The target is a DUF4333 domain-containing protein from unclassified Aeromicrobium.

Target sequence: MRTSIIAASLVASALLSGCSSGNDDAATRTAERLHASLQAEDGSAACDLLSDDAQEQLAESGDSCESAVMDAGIPDTGRVVAVKVYGTAAQVRYDEDVVFLGEFSDGWKVTAAGCSPQADAPYDCQVQGG

Starting nanobody, numbered sequentially along its chain: QVQLVESGGGSVQAGGSLRLSCVASGDISDIFLMGWFRQAPGKEREGVAALEVDVGITYYADSVKGRFTVSLDNAKNTVYLQMNSLKPEDTALYYCAADQGFFSIPLNPDSYSYWGQGTQVTVSA

The predicted pose of the binder on its target:
Amino acid sequence: MRTSIIAASLVASALLSGCSSGNDDAATRTAERLHASLQAEDGSAACDLLSDDAQEQLAESGDSCESAVMDAGIPDTGRVVAVKVYGTAAQVRYDEDVVFLGEFSDGWKVTAAGCSPQADAPYDCQVQGG
Amino acid sequence: QVQLVESGGGSVQAGGSLRLSCVASGDISDIFLMGWFRQAPGKEREGVAALEVDVGITYYADSVKGRFTVSLDNAKNTVYLQMNSLKPEDTALYYCAADQGFFSIPLNPDSYSYWGQGTQVTVSA
Repeated sequence: MRTSIIAASLVASALLSGCSSGNDDAATRTAERLHASLQAEDGSAACDLLSDDAQEQLAESGDSCESAVMDAGIPDTGRVVAVKVYGTAAQVRYDEDVVFLGEFSDGWKVTAAGCSPQADAPYDCQVQGG
Repeated sequence: QVQLVESGGGSVQAGGSLRLSCVASGDISDIFLMGWFRQAPGKEREGVAALEVDVGITYYADSVKGRFTVSLDNAKNTVYLQMNSLKPEDTALYYCAADQGFFSIPLNPDSYSYWGQGTQVTVSA
């Protein structure tokens, strides 16, 4: 069935309407590339977007970071709901995921993904390091 | 520097209601989390309710769920705690707290960098 999705693109544009800094954009693009790599089943690309510590932890849990990140259970996300940057740390919030990032010498990297908030405990994350 | 000023405390009979206010001022643009905490005599400070500023997600201690409501008025930089169906065990000094970190645990007082001076709530039987 053909579906004309005109209104959805206008809503996405409003969420990105320039309330963010350049760092907000870079952190968001990195989080989006992680989810795109997972959707494309490109574990190597997904791992390249993770911090060294997150890569190392995944490699310890499986045969390789590339295979482990595909099995980590990071949810297929909806749209970005909020972006926060504080210094060299960022949080990108989706409908069904929270992604944490850090800025390193080679750019923004994902330090935790597949995260759920908890009232009395740290975020419960499927991938983390750092 | 962030400054937090609580108000609205007082004495009320069991079953009554109070609304606490906390006005935030100073360098508040990066505050991501605001919370209410309480300390009864001889007890440790405990989390009561918290709110994530930008998305409005709220957190409550089990002992207050359904009775207390945290809310935010961004225009006034004020967080509220509406306390209904008050019990004598709610008697405590109530504190407002704020934090700028992403990794903060909402109901853990050790996660918060900025604190108010507190307002007393007393609930008589």

All structures and binding outcomes here were computed from models of the complex, and none was measured.

Trial 1 combined F102D, F103V and P106I in the binder's CDR3 loop and was predicted to impair binding. In the starting design, the first baseline, F102 had lain across target K84 to Y86, A89 to Q91 and F100. Binder F103 had also met target F100, and P106 had met target A119. The variant could not be placed reliably, perhaps because a charged aspartate suited this largely nonpolar patch poorly.

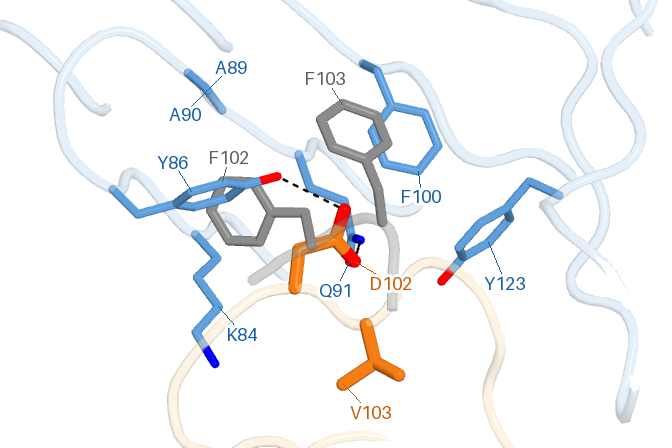
F102D and F103V near target Y86, A89 and F100, with old side chains gray, new ones orange and target residues blue. Each close-up shows one of several predicted models, with close polar atoms joined by dashes; only those that persist from model to model count as bonds in the text.

Trial 2, Q100P with I105T, was disfavored by the calculation. Binder Q100 had only grazed target Y86, whereas I105 had rested against the target loop at D120, A121 and P122. No dependable pose emerged. Threonine may have offered that loop too little nonpolar surface, or proline may have distorted CDR3.

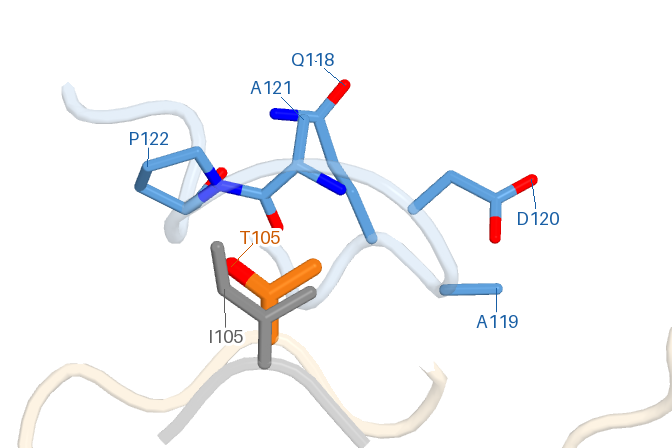
I105T beside target D120, A121 and P122.

In trial 3, F32T and F102H were predicted to be deleterious, leaving the starting design as the baseline. Both phenylalanines had leaned on target K84, whose long hydrocarbon stem can support a ring. Their replacements were smaller and more polar, which may explain why the binder's position became uncertain.

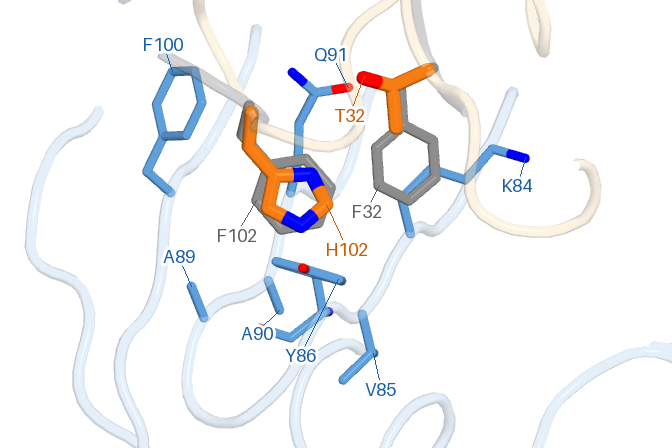
F102H and F32T, laid onto the baseline pose, near target K84, Y86 and Q91.

Trial 4 introduced Q100M and L107F, which were predicted to improve binding. Like the leucine before it, F107 touched target A119 and shared a backbone hydrogen bond with it, while binder M100 still only brushed target Y86. Elsewhere, binder E52 exchanged its salt bridge with target R93 for hydrogen bonds to Q91 and Y123 and packing against Y123. Binder F32 and F102 lost their packing on target K84 and Q91, respectively. The mutated residues' own contacts did not explain the gain, but both entered the baseline.

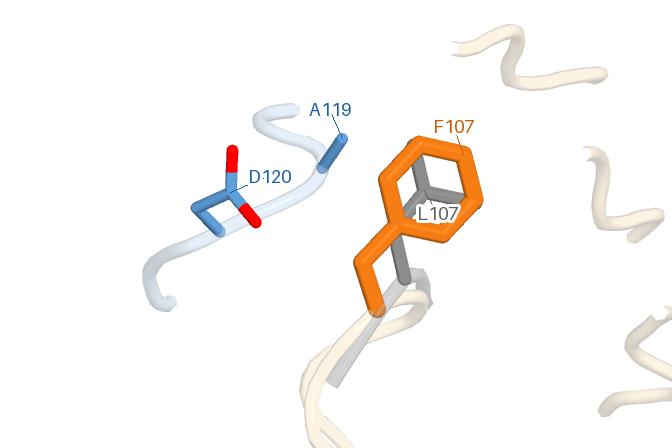
L107F beside target A119 and D120, with the old binder laid onto the new pose.

The calculation strongly disfavored trial 5, which made F32H, E52G and I105G. Glycine removed the side chains through which E52 had bonded to target Q91 and Y123 and I105 had engaged target D120 to P122. F32 had only skimmed target Q91, so the glycines seemed the likelier reason that no convincing complex formed.

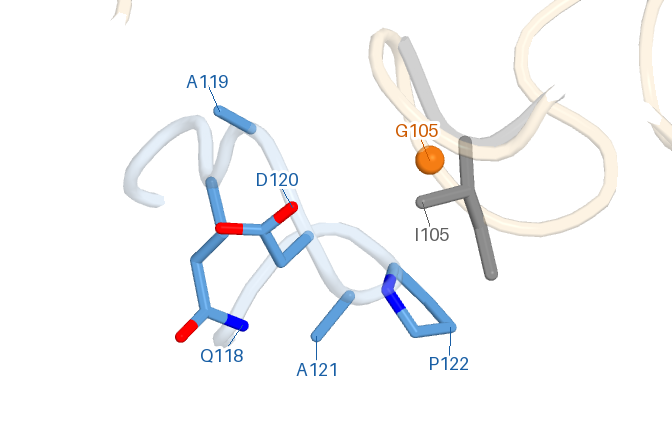
I105G, laid onto the baseline pose, beside target D120, A121 and P122.

Trial 6 brought together D54Q, I57P and S104I and was predicted to improve binding greatly. Q54 gave up the aspartate's salt bridge with target K84, P57 kept the isoleucine's contact with target P117 but not R93, and I104 lightly touched target A121 and P122, where serine had made no lasting contact. The binder shifted, so that F32 settled against target K84 and Q91 and E52 regained its salt bridge with target R93, while V55 lost its packing on target Q91 and R93. Proline may have stiffened CDR2 in a useful shape, although no mutation could be credited alone. All three were carried forward.

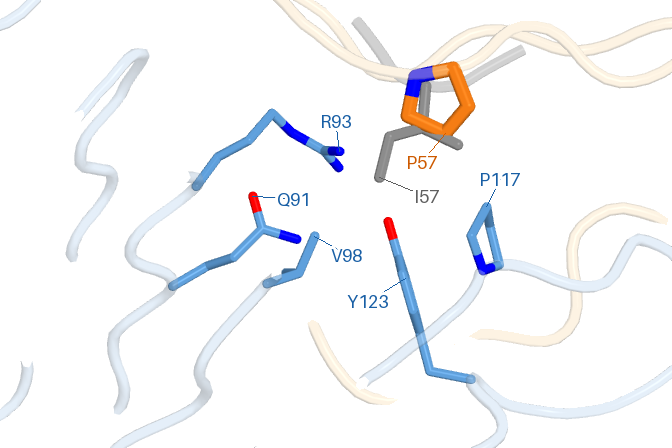
I57P among target R93, P117 and Y123.

G56D and I105V, in trial 7, were predicted to be highly damaging. Binder G56 had sat just within reach of target R93, yet an opposite charge there yielded no trustworthy pose. The CDR2 backbone may have needed glycine's freedom, or valine, one carbon smaller than isoleucine, may have fitted target D120 to P122 less closely.

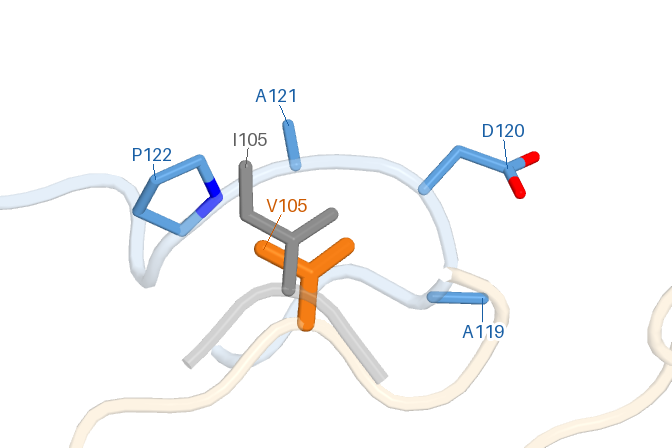
I105V next to target A119 through P122.

Trial 8 paired F102Y with F103L and was predicted to impair binding severely. In a shifted pose, Y102 retained target A89 and F100 but lost K84 to Y86 and A90. Binder L103 reached target F100, where F103 had lacked a steady partner in this baseline, and binder F32 and P57 picked up target Y86 and R93, respectively. These gains did not compensate, suggesting that the patch around binder position 102 had little tolerance even for an added hydroxyl.

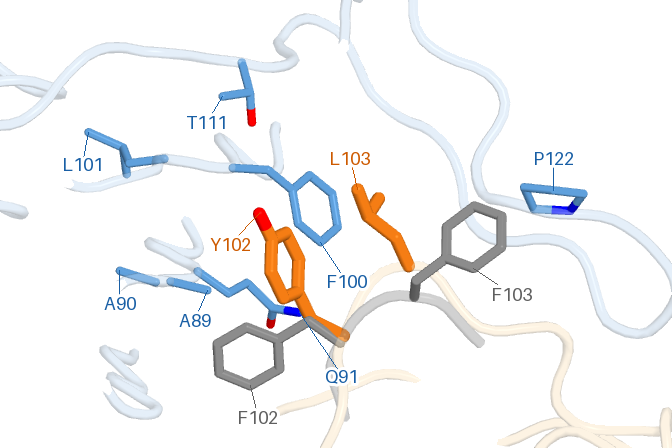
F102Y and F103L near target A89, A90, F100 and P122.

In trial 9, E52M, V55W and I105F were strongly disfavored by the calculation. Methionine could not reproduce the salt bridge from E52 to target R93 or its hydrogen bond to target Y123. The new rings may also have crowded target A82, previously met by V55, and the target loop beside I105. The model gave no reliable arrangement with which to separate these explanations.

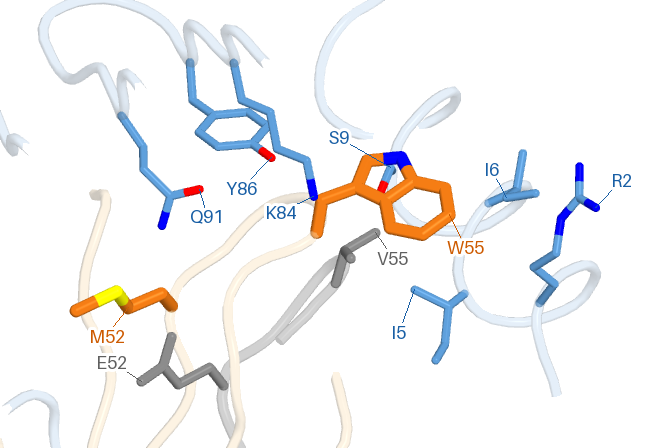
V55W and E52M, shown with target I5, I6, K84, Y86 and Q91.

Trial 10, comprising S29G, G56Y and F103L, was predicted to be markedly deleterious. Neither S29 nor F103 had held a steady contact in the baseline, and G56 had merely grazed target R93, so lost contacts explained little. The variant's placement was uncertain, and a requirement for glycine at binder position 56 remained one possibility.

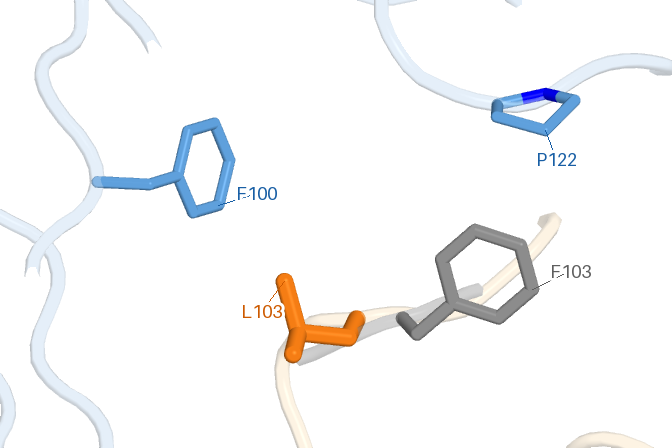
F103L with target F100 and P122.

Q54D, M100I and F102D were predicted to impair binding sharply in trial 11. The restored D54 only brushed target K84, without recovering its salt bridge. Binder M100 had by now come to rest on target Y86, a contact that I100 lacked and that binder D30 also lost. D102 kept only target Y86 from the phenylalanine's broad footprint, consistent with a small charged group being a poor substitute for the ring.

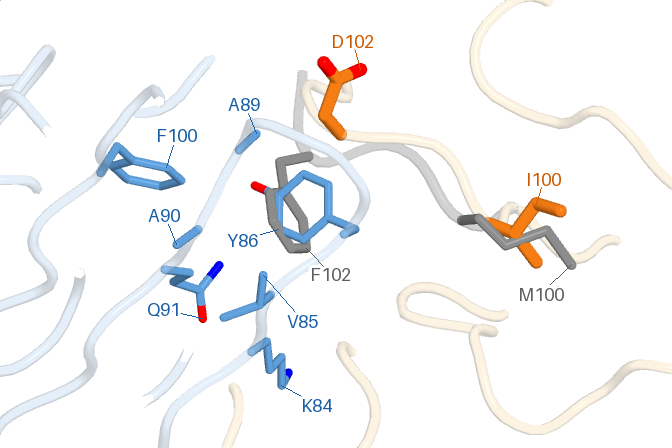
F102D and M100I near target K84, Y86, A89 and F100.

Trial 12 made G56T, I104L and P106W, a set the calculation heavily disfavored. Binder P106 had lain against target A119, while G56 had lightly touched target R93, and I104 target A121 and P122. No credible pose resulted. Replacing both a glycine and a proline may have altered the shapes of CDR2 and CDR3.

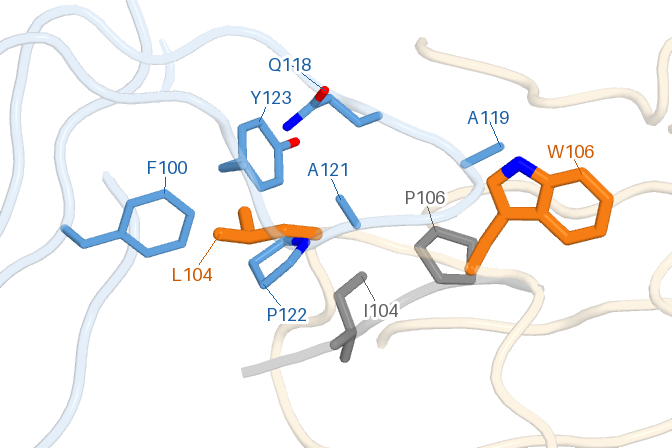
I104L and P106W, laid onto the baseline pose, near target A119, A121 and P122.

In trial 13, F32Y, D99E and S111D were predicted to be beneficial. Y32 kept the ring against target K84 and replaced packing on target Q91 with a hydrogen bond, a natural role for a hydroxyl near an amide. Binder F102 regained target Q91, and F103 gained target Y123 and C125. Binder positions 99 and 111 had no stable target contact before or after, so Y32 offered the most direct explanation, though indirect effects remained possible. All three mutations joined the baseline.

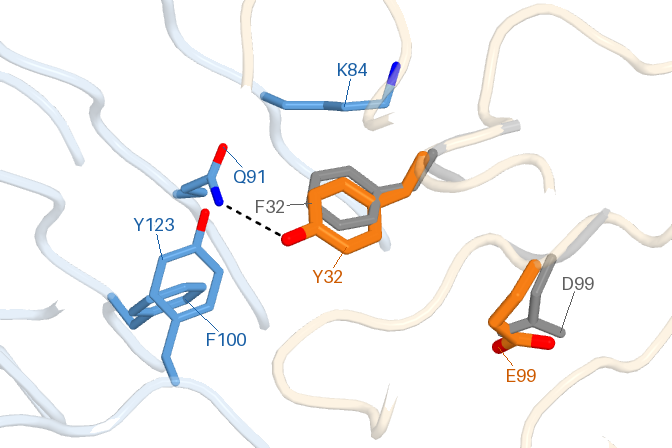
F32Y and D99E with target K84, Q91, F100 and Y123.

Trial 14 combined D30S, Q54L and F102L and was predicted to be very damaging. As the pose moved, S30 traded packing on target Y86 for a backbone hydrogen bond to target K84, and L54 firmed up a light contact with target A82. L102, however, held only target A89 and A90. Binder F103 also lost target P122 and C125, and P106 lost target Q118. Hydrophobicity alone apparently could not replace the broad, flat ring at position 102.

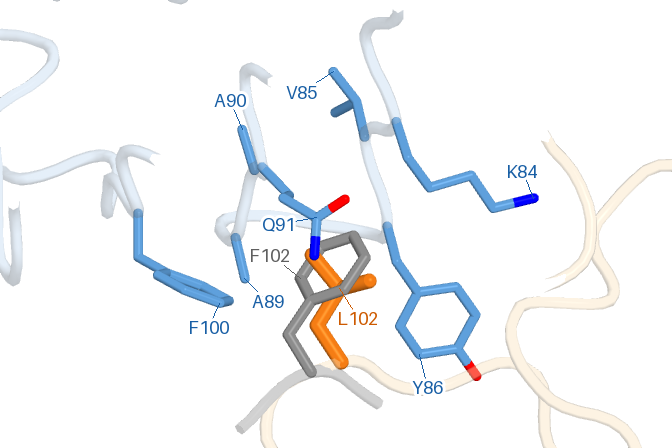
F102L among target Y86, A89, A90 and F100.

S29H, E52D and G101W, in trial 15, were predicted to be strongly deleterious. Binder S29 and G101 had made only glancing contacts with target K84 and Y86, respectively, and the variant found no well-defined position. Aspartate preserved the charge of E52 but may have been too short to reach both R93 and Y123 on the target. Tryptophan could equally have disturbed the binder loop beside F102.

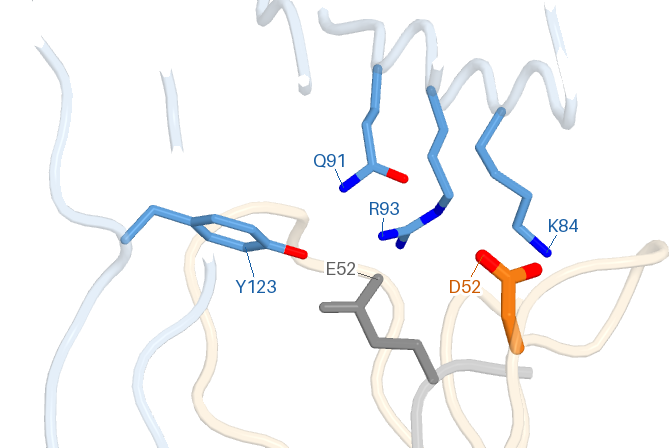
E52D near target Q91, R93 and Y123.

Trial 16 introduced P57I, M100P and F107G and was predicted to weaken binding greatly. The original residues had rested on target P117, Y86 and A119, respectively, and the new complex could not be modeled with confidence. Glycine could in principle keep the backbone hydrogen bond to target A119, but its flexibility may have loosened that segment, while proline may have strained CDR3.

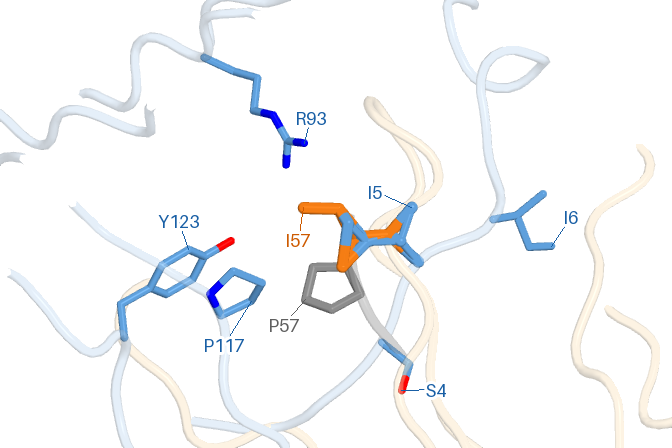
P57I, shown with target I5, I6, R93, P117 and Y123.

In trial 17, G56R and Y59L were strongly disfavored by the calculation. R56 made no lasting contact, and its positive charge may have been unwelcome near target R93. L59 covered target P117 to A119, as tyrosine had. Binder D30 and Q54 gained contacts with target K84, but I31 lost its backbone hydrogen bond to that residue, and binder P57 and F103 lost target P117 and P122, respectively. This suggested a looser fit along the target loop.

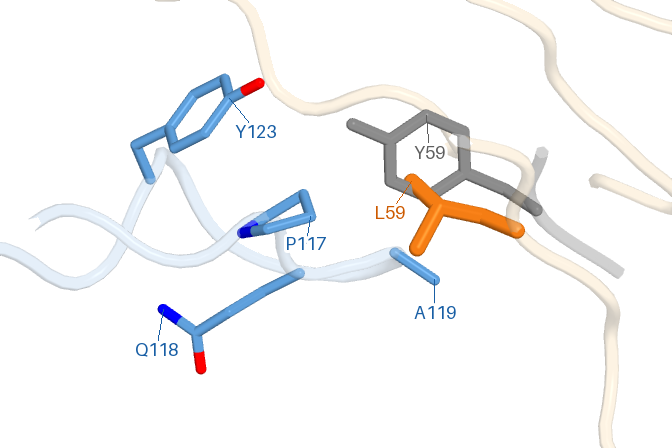
Y59L beside target P117, Q118, A119 and Y123.

The best design overall came from trial 13. It carried F32Y, D54Q, I57P, D99E, Q100M, S104I, L107F and S111D, had a confidently modeled interface, and was predicted to bind far better than the starting nanobody.

Final sequence: QVQLVESGGGSVQAGGSLRLSCVASGDISDIYLMGWFRQAPGKEREGVAALEVQVGPTYYADSVKGRFTVSLDNAKNTVYLQMNSLKPEDTALYYCAAEMGFFIIPFNPDDYSYWGQGTQVTVSA

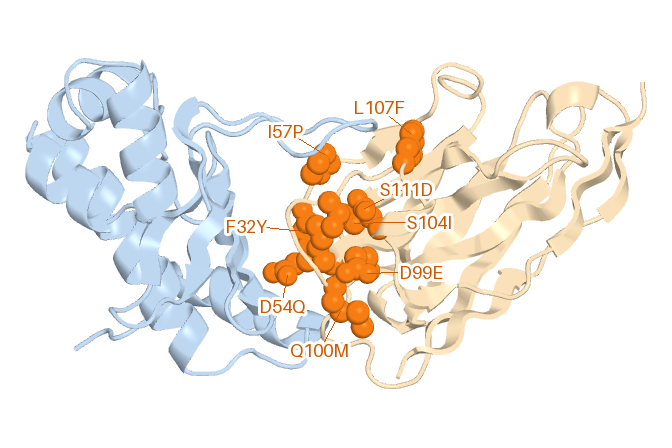
The whole final complex, with the target pale blue, the binder pale orange and side chains that differ from the start as orange spheres.

The predictions favored a binder that engaged both the target's strands and its P117 to Y123 loop, although every trial changed several residues, so preferences at single positions are inferences. On the strands, they favored phenylalanine at binder position 102, spanning target K84 to Y86, A89 to Q91 and F100. Supporting it were binder Y32, with a ring for target K84 and a hydrogen bond for Q91, and binder D30 and M100 against target Y86. A glutamate at binder position 52 supplied the charge and reach to join target R93 and Y123.

Along the target loop, the favored design used the binder's largely nonpolar P57, Y59, F103, I105 and P106, plus a backbone hydrogen bond from F107 to target A119. The salt bridge from binder position 54 to target K84 appeared dispensable. By contrast, every variant that replaced binder E52, G56, F102, F103 or I105 was disfavored, including those with changes as mild as E52D, F102Y and I105V. The predictions therefore argued for keeping these residues, and especially against adding polarity at position 102 or any side chain at position 56.